User: The target is the PB1 domain of Arabidopsis thaliana auxin response factor 5.

Target sequence: RTYTKVQKTGSVGRSIDVTSFKDYEELKSAIECMFGLEGLLTHPQSSGWKLVYVDYESDVLLVGDDPWEEFVGCVRCIRILSPTE

Starting binder: PIIITEKVTEDEADERVEELAQEENPNYSEKEVHNRIGFFEMKDGLIPFALQLPSGEWINYIILLQ

Backbone model:
């Protein structure tokens, strides 16, 4: 599948084409704009917000830890976790 | 909400949502159609979502998995 769901509790989930971005910075900025979280996913240590994904093995992993191309090849869906989650 | 009964897996249901979105928006490209889908949290065999019509109105749907 080309499109990936992005979901956040309390918000309407959206569908994005992860392959249309060149790196994590672009992806995170797009998701921030989409959900009204500008600056919060790029500074997770201070904000407490986390961006995670589920891979094909159903493991939950942090977005940004792996090489971009590896991430693009294994992402099935993305979830935004608020500081209280 | 509009109830749709389907004999599909959870993975196949996302493809079905995309097909329905295109059916409701026949004059839009596949890329543009994805902007007209809203996904809600799945629960108990129900897959709730919303589709935006060409009018701009959002209509709520639920796929009931069989």
């Amino acid at each position: 599948r080309t499109y990936t769901k992005v979901q956040k509790t309390g918000s309407v989930g959206r569908s994005i084409d992860v392959t249309s971005f060149k790196d994590y910075e672009e992806l995170k900025s797009a998701i921030e704009c989409m959900f009204g979280l500008e600056g919060l996913l790029t500074h997770p240590q201070s904000s407490g917000w986390k961006l995670v994904y589920v891979d094909y093995e159903s493991d939950v992993l942090l977005v940004g830890d792996d090489p971009w191309e590896e991430f693009v090849g294994c992402v099935r869906c993305i979830r935004i976790l608020s500081p209280t989650e | 909400p509009i109830i749709i009964t389907e004999k599909v897996t959870e993975d196949e249901a996302d493809e079905r949502v995309e097909e329905l979105a295109q059916e409701e928006n026949p004059n839009y490209s596949e890329k543009e159609v994805h902007n007209r889908i809203g996904f809600f949290e799945m629960k108990d065999g129900l897959i709730p979502f919303a589709l935006q019509l060409p009018s701009g109105e959002w209509i709520n749907y639920i796929i009931l998995l069989q």

All structures and effects here come from computational assessment of the interface, with nothing measured experimentally.

What does the binder mutation E41N do?

Model: It is predicted to be severely damaging. E41, in a binder loop, forms a salt bridge with target R79, and with the shorter, neutral asparagine the binder has no reliable placement. Losing the charge pair probably contributes.

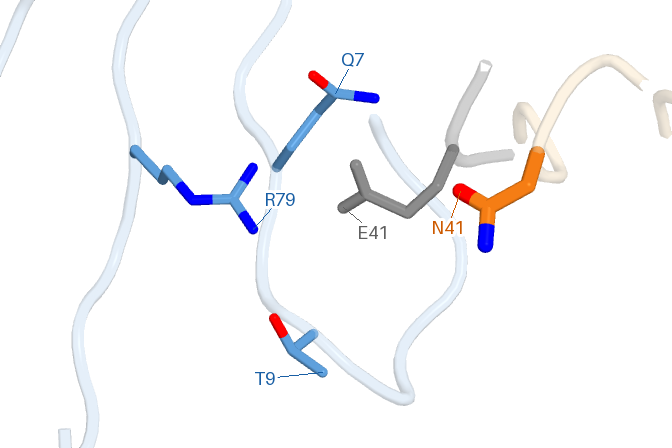
E41N near target Q7, T9 and R79, with the old side chain gray, the new one orange and target residues blue. Only one of the repeated predictions is pictured each time, with dashes for its possible hydrogen bonds; the discussion ignores those that don't recur across predictions.

User: What about I47Y, in the binder's third strand?

Model: This is predicted to improve binding, and the variant becomes the working design. Isoleucine makes no lasting contact, whereas tyrosine, with its longer reach and hydroxyl group, hydrogen-bonds to target K5. Elsewhere, binder E10 gains a salt bridge to that lysine, while binder D14 and F39 settle against target R1 and S15, respectively.

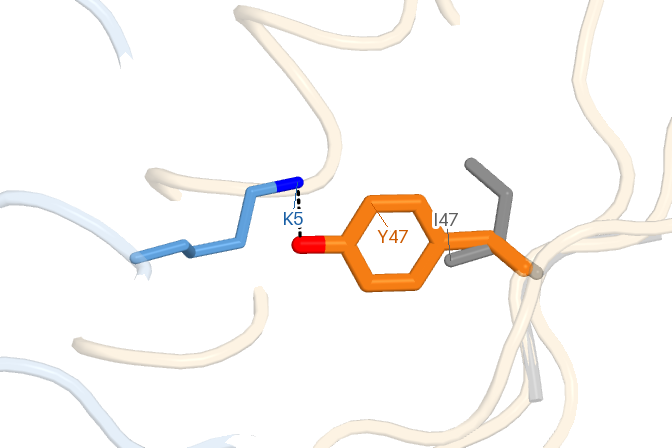
I47Y beside target K5.

User: How does E18Q/F39Q/E41W/Y47W compare with that?

Model: It is far inferior by the score, and no dependable complex emerges. The mutations remove the acids that pair with target R1 and R79, the tyrosine that bonds to target K5, and the F39 ring that lies against target K5, G13, R14 and S15. Their effects cannot be separated.

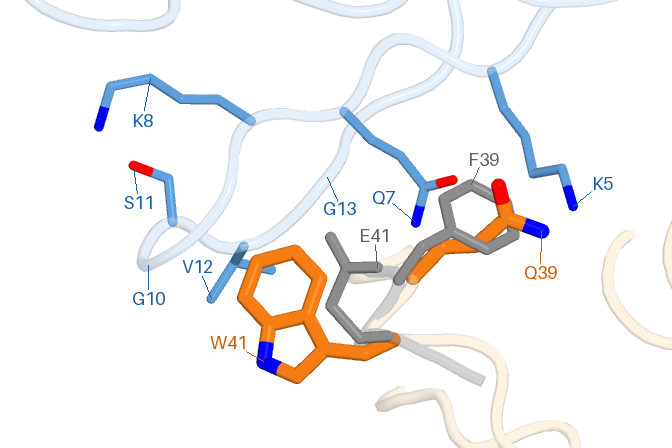
F39Q and E41W laid onto the earlier design's pose, with target K5, Q7, K8, G10, S11, V12 and G13.

User: And F39N alone?

Model: F39N is predicted to impair binding greatly. F39, in the binder's second strand, combines side-chain packing with a backbone-to-backbone hydrogen bond to target G13. Asparagine could in principle keep that bond, yet the binding mode becomes uncertain, suggesting that the large nonpolar ring helps hold the strand in place.

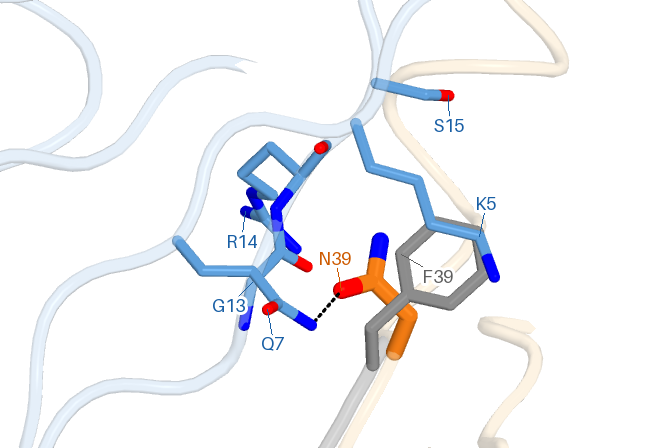
F39N among target K5, Q7, G13, R14 and S15.

User: What happens with E10R/D14P/E30V/E41H?

Model: The predicted damage is heavy, leaving no credible docking. In the working design, E10 and D14 in the first helix pair with target K5, E30 rests on target Y3, and E41 pairs with target R79. Removing these acids beside a basic surface is a plausible cause, and proline may also distort the helix.

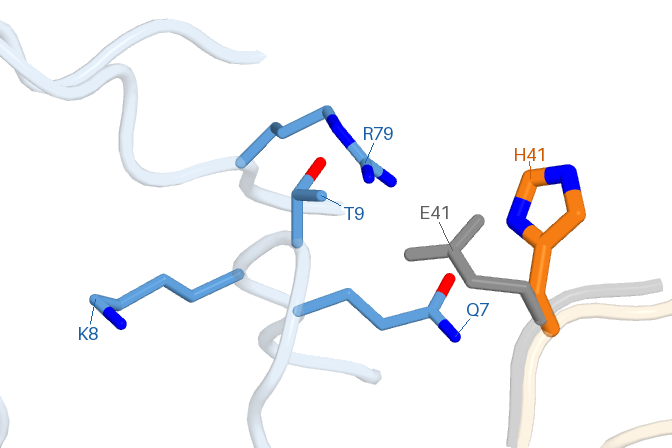
E41H overlaid on the earlier design's pose, with target Q7, K8, T9 and R79.

User: How does E15Y/H34V fare?

Model: The pair is predicted to be tolerated, with no real gain, so it is not kept. Binder E15 only grazes target R1, while tyrosine lies against it. In the binder's second helix, valine retains histidine's contact with target Y3 but not S15, which binder F39 also loses. Gains and losses may offset each other.

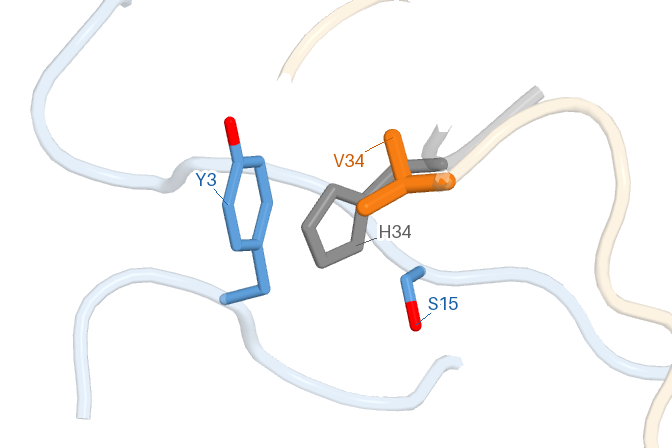
H34V beside target Y3 and S15.

User: What is the effect of I37N/F40H?

Model: Predicted binding is sharply impaired, and the binder's position becomes unclear. I37, in its second strand, only brushes target G13 and R14, while F40 in the following loop covers target V12. Both replacements are more polar, which could weaken the contact with that valine or unsettle the binder's own fold.

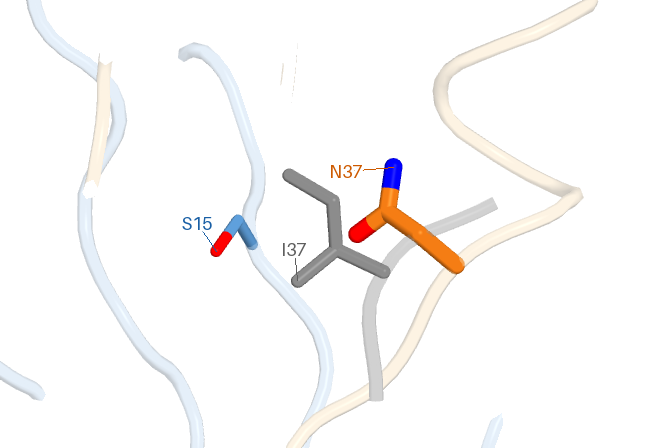
I37N near target S15.

User: What about H34Y?

Model: It is inferior by the score. Tyrosine sits against target Y3 and S15 as histidine does, while binder E18 gains contact with target Y3 and binder F39 loses target S15. These shifts do not clearly explain the decline.

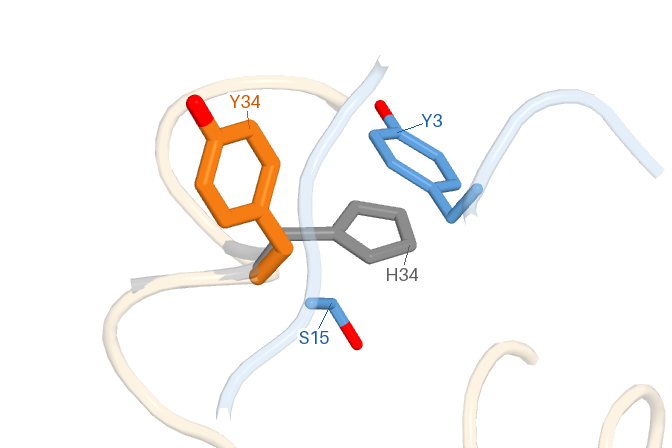
H34Y next to target Y3 and S15.

User: And K31I/H34M/F39N/E41W?

Model: This variant is predicted to be very damaging, with no trustworthy bound arrangement. Binder K31 has only a glancing contact with target Y3 to lose, and H34 meets target Y3 and S15. F39N is already severe alone and could suffice as an explanation, though the salt bridge to target R79 is removed too.

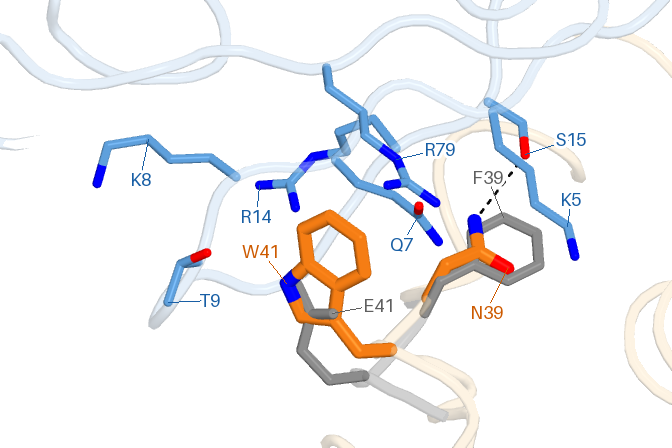
F39N and E41W with target K5, Q7, K8, T9, R14, S15 and R79.

User: What does E15G/N35D/F40V/Y47N do?

Model: It falls far below the working design by the score, and its contacts cannot be assigned. Beforehand, binder N35 has a backbone hydrogen bond with target R14, F40 contacts target V12, and Y47 bonds to target K5. Shortening the aromatic residues may put their partners out of reach, and glycine may loosen the first helix.

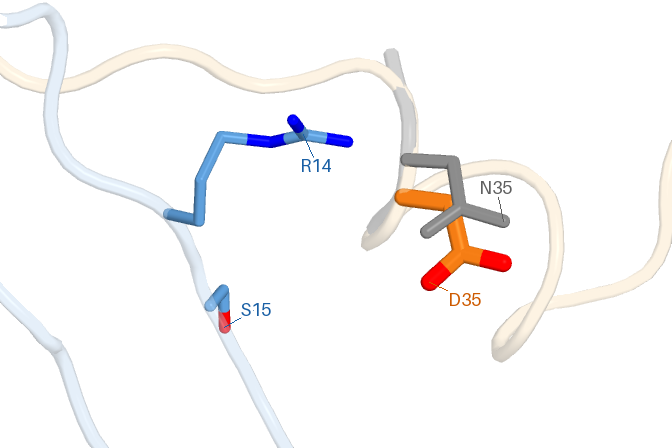
N35D near target R14 and S15.

User: How about D14K/E15R/F39Y/F40V?

Model: Binding is predicted to be badly impaired, with no settled geometry. Binder D14 normally contacts target R1 and pairs with target K5, and E15 lies near that arginine, so positive charges here probably bring repulsion. The altered rings may add to the loss, but this variant cannot tell us whether F39Y alone is acceptable.

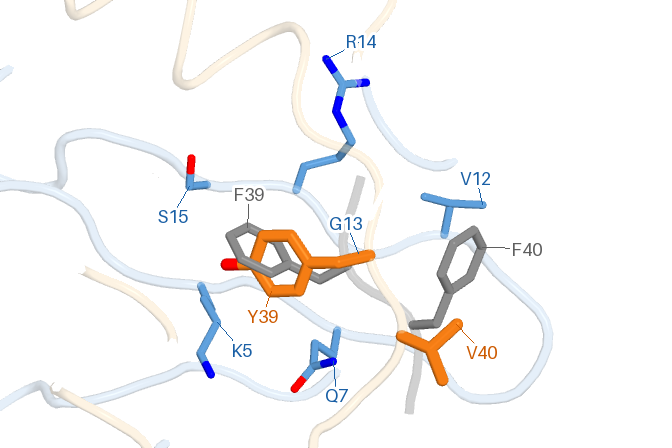
F39Y and F40V laid onto the earlier design's pose, with target K5, Q7, V12, G13, R14 and S15.

User: What happens with E41A?

Model: E41A is predicted to be damaging. Alanine gives up the salt bridge with target R79 and finds no stable replacement. Target R1 also loses its packing with binder D14 and its salt bridge with binder E18. This supports a role for the acid, although the contacts do not explain why the drop is milder than with asparagine.

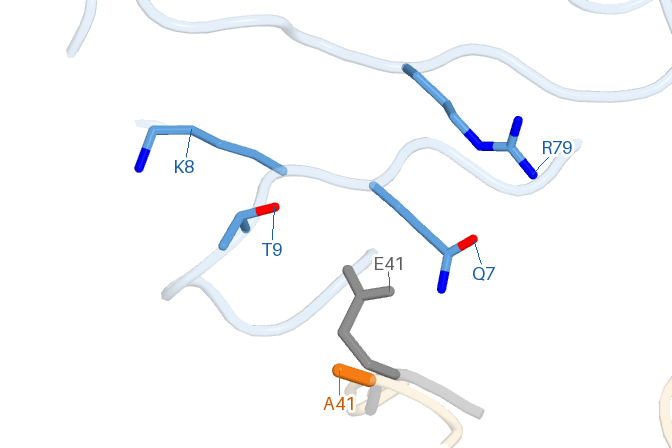
E41A near target Q7, K8, T9 and R79.

User: And H34M by itself?

Model: It is predicted to be tolerated, about level with the working design, which stays as it is. Methionine keeps the contacts with target Y3 and S15 and also reaches target I16. Meanwhile, binder E18 loses its salt bridge to target R1, and binder F39 leaves target S15. Histidine thus appears replaceable here.

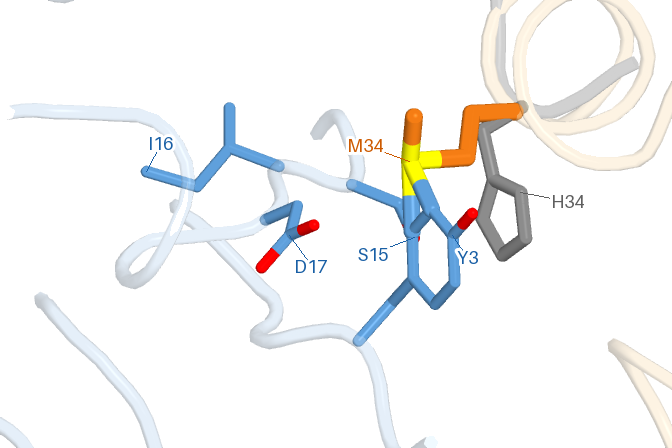
H34M with target Y3, S15, I16 and D17.

User: Where does D14L/F39M/E41S/Y47W land?

Model: It is greatly inferior by the score and yields no convincing complex. Leucine and serine cannot form the salt bridges to target K5 and R79, methionine lacks the flat face of F39, and tryptophan lacks the hydroxyl of Y47. Any of these could contribute.

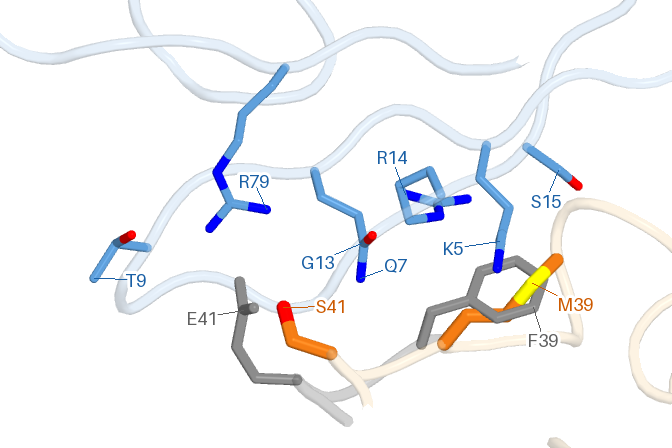
F39M and E41S overlaid on the earlier design's pose, with target K5, Q7, T9, G13, R14, S15 and R79.

User: What about H34T/E41Q?

Model: Together they are predicted to impair binding. Threonine preserves the contacts with target Y3 and S15, although binder F39 loses the latter. Glutamine trades the salt bridge to target R79 for a faint touch on target T9. Given E41A and E41N, the missing charge is the likelier cause, but threonine is not tested alone.

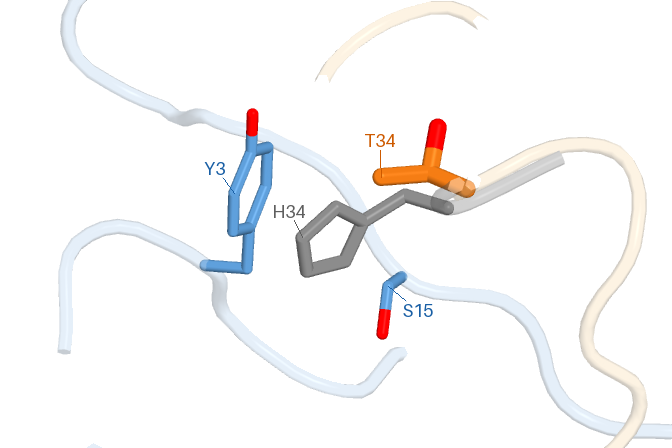
H34T beside target Y3 and S15.

User: How does E30P/H34M/E41I/D44E do?

Model: Severe damage is predicted, and the binder cannot be placed with confidence. H34M is tolerated alone, and binder loop residue D44 has no persistent target contact. Suspicion therefore falls on losing the salt bridge to target R79 and on putting proline into the second helix, where E30 leans on target Y3.

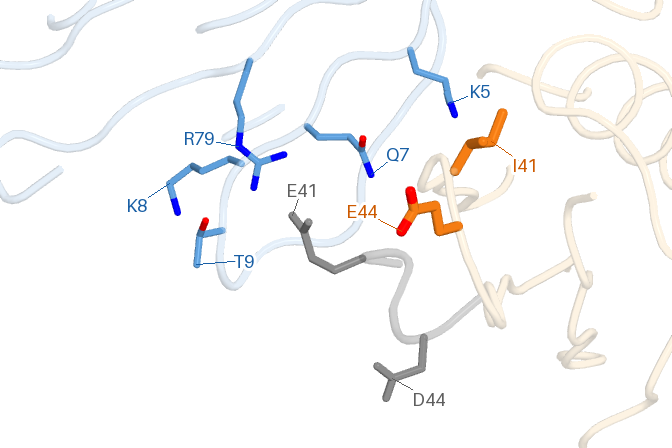
E41I and D44E laid onto the earlier design's pose, with target K5, Q7, K8, T9 and R79.

User: And E15D/G38L?

Model: This variant is predicted to be advantageous and becomes the working design, retaining I47Y. Aspartate turns a marginal contact with target R1 into a salt bridge. In the second strand, glycine only skims target V12 and G13, whereas leucine supplies a nonpolar side chain against the valine. Either mutation, or both, could drive the gain.

Other contacts shift as well. Binder D11 gains a salt bridge to target R1, binder E18 switches from pairing with that arginine to packing against it, and binder D14 adds a backbone hydrogen bond to target Y3. Binder E30 loses target Y3 and binder E41 loses its bridge to target R79, so that bridge is not indispensable in every setting.

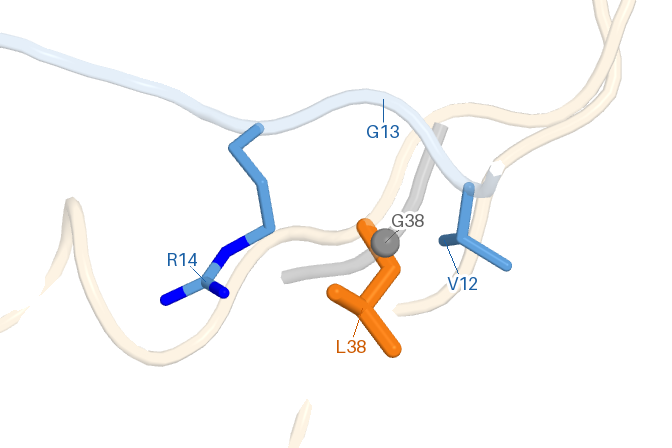
G38L with target V12, G13 and R14.

User: What does D14Y/I37S do from there?

Model: It is predicted to impair binding severely, leaving the docking unresolved. Binder D14 now forms salt bridges with target R1 and K5, which tyrosine cannot replace. Binder I37 has just light contact with target G13 and S15, but it may support the fold, so the loss cannot be assigned to D14Y alone.

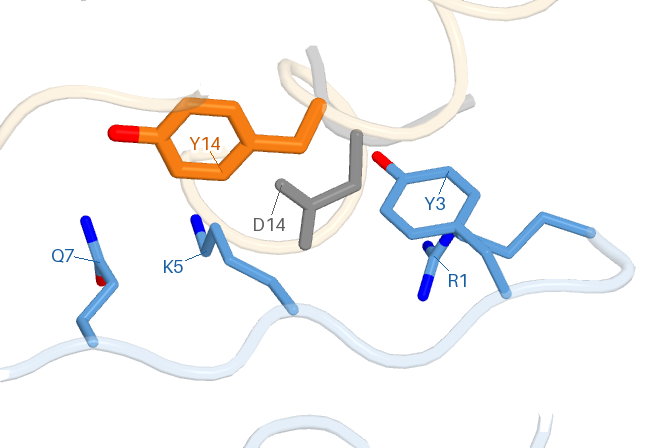
D14Y overlaid on the earlier design's pose, with target R1, Y3, K5 and Q7.

User: What about Q22R/Y28H/N35E/M42Q?

Model: It is superior by the score and is carried forward. Binder positions 22, in the first helix, and 28, in a loop, have no regular target contact before or after. N35 in the second helix has by now lost its backbone hydrogen bond to target R14, and E35 restores it, perhaps helped by charge attraction. Loop residue Q42 lightly meets target K5 and Q7, where methionine has no firm contact.

Binder H34 also gains packing and a hydrogen bond with target S15, and binder L38 reaches target R14. Binder D14 and E18 stop packing against target R1, and D14 loses its bond to target Y3. No single mutation can be credited.

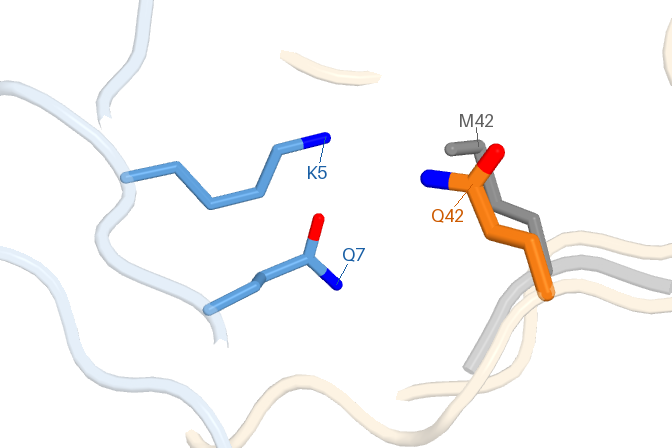
M42Q near target K5 and Q7.

User: Which design ranks highest overall, and what does this target want from a binder?

Model: The best carries E15D/Q22R/Y28H/N35E/G38L/M42Q/I47Y. It is far superior to the start by the score, and its interface is confidently predicted.

Final binder: PIIITEKVTEDEADDRVEELAREENPNHSEKEVHERILFFEQKDGLYPFALQLPSGEWINYIILLQ

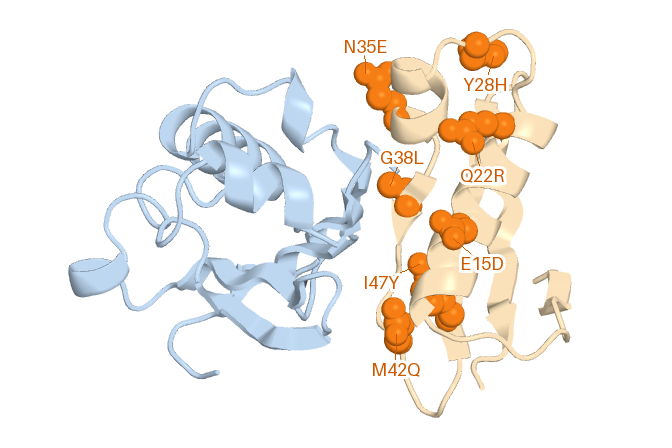
The whole final complex, with the target pale blue, the binder pale orange and side chains that differ from the start as orange spheres.

The predictions favor a binder that lays a nonpolar strand along target V12 to S15 and meets the surrounding basic residues with acids. At the center, binder F39 bonds to the backbone of target G13 and packs against target K5 and G13 to S15. Beside it, hydrophobic L38 and F40 cover target V12.

On the binder's first helix, acidic E10, D11, D14 and D15 engage target R1 and K5. Tyrosine at binder position 47 adds a hydrogen bond to that lysine, and glutamate is preferred at 41, facing target R79. On the second helix, K31 and E35 make backbone hydrogen bonds with target Y3 and R14, respectively. Binder position 34 is more permissive, accepting histidine, methionine and apparently valine against target Y3.

The clearest things to avoid in the binder are asparagine at 39, loss of the acid at 41 and tyrosine at 34. The combined variants also argue, less directly, against positive or bulky residues at 14, polar residues at 37, replacing F40 and putting proline in the helices.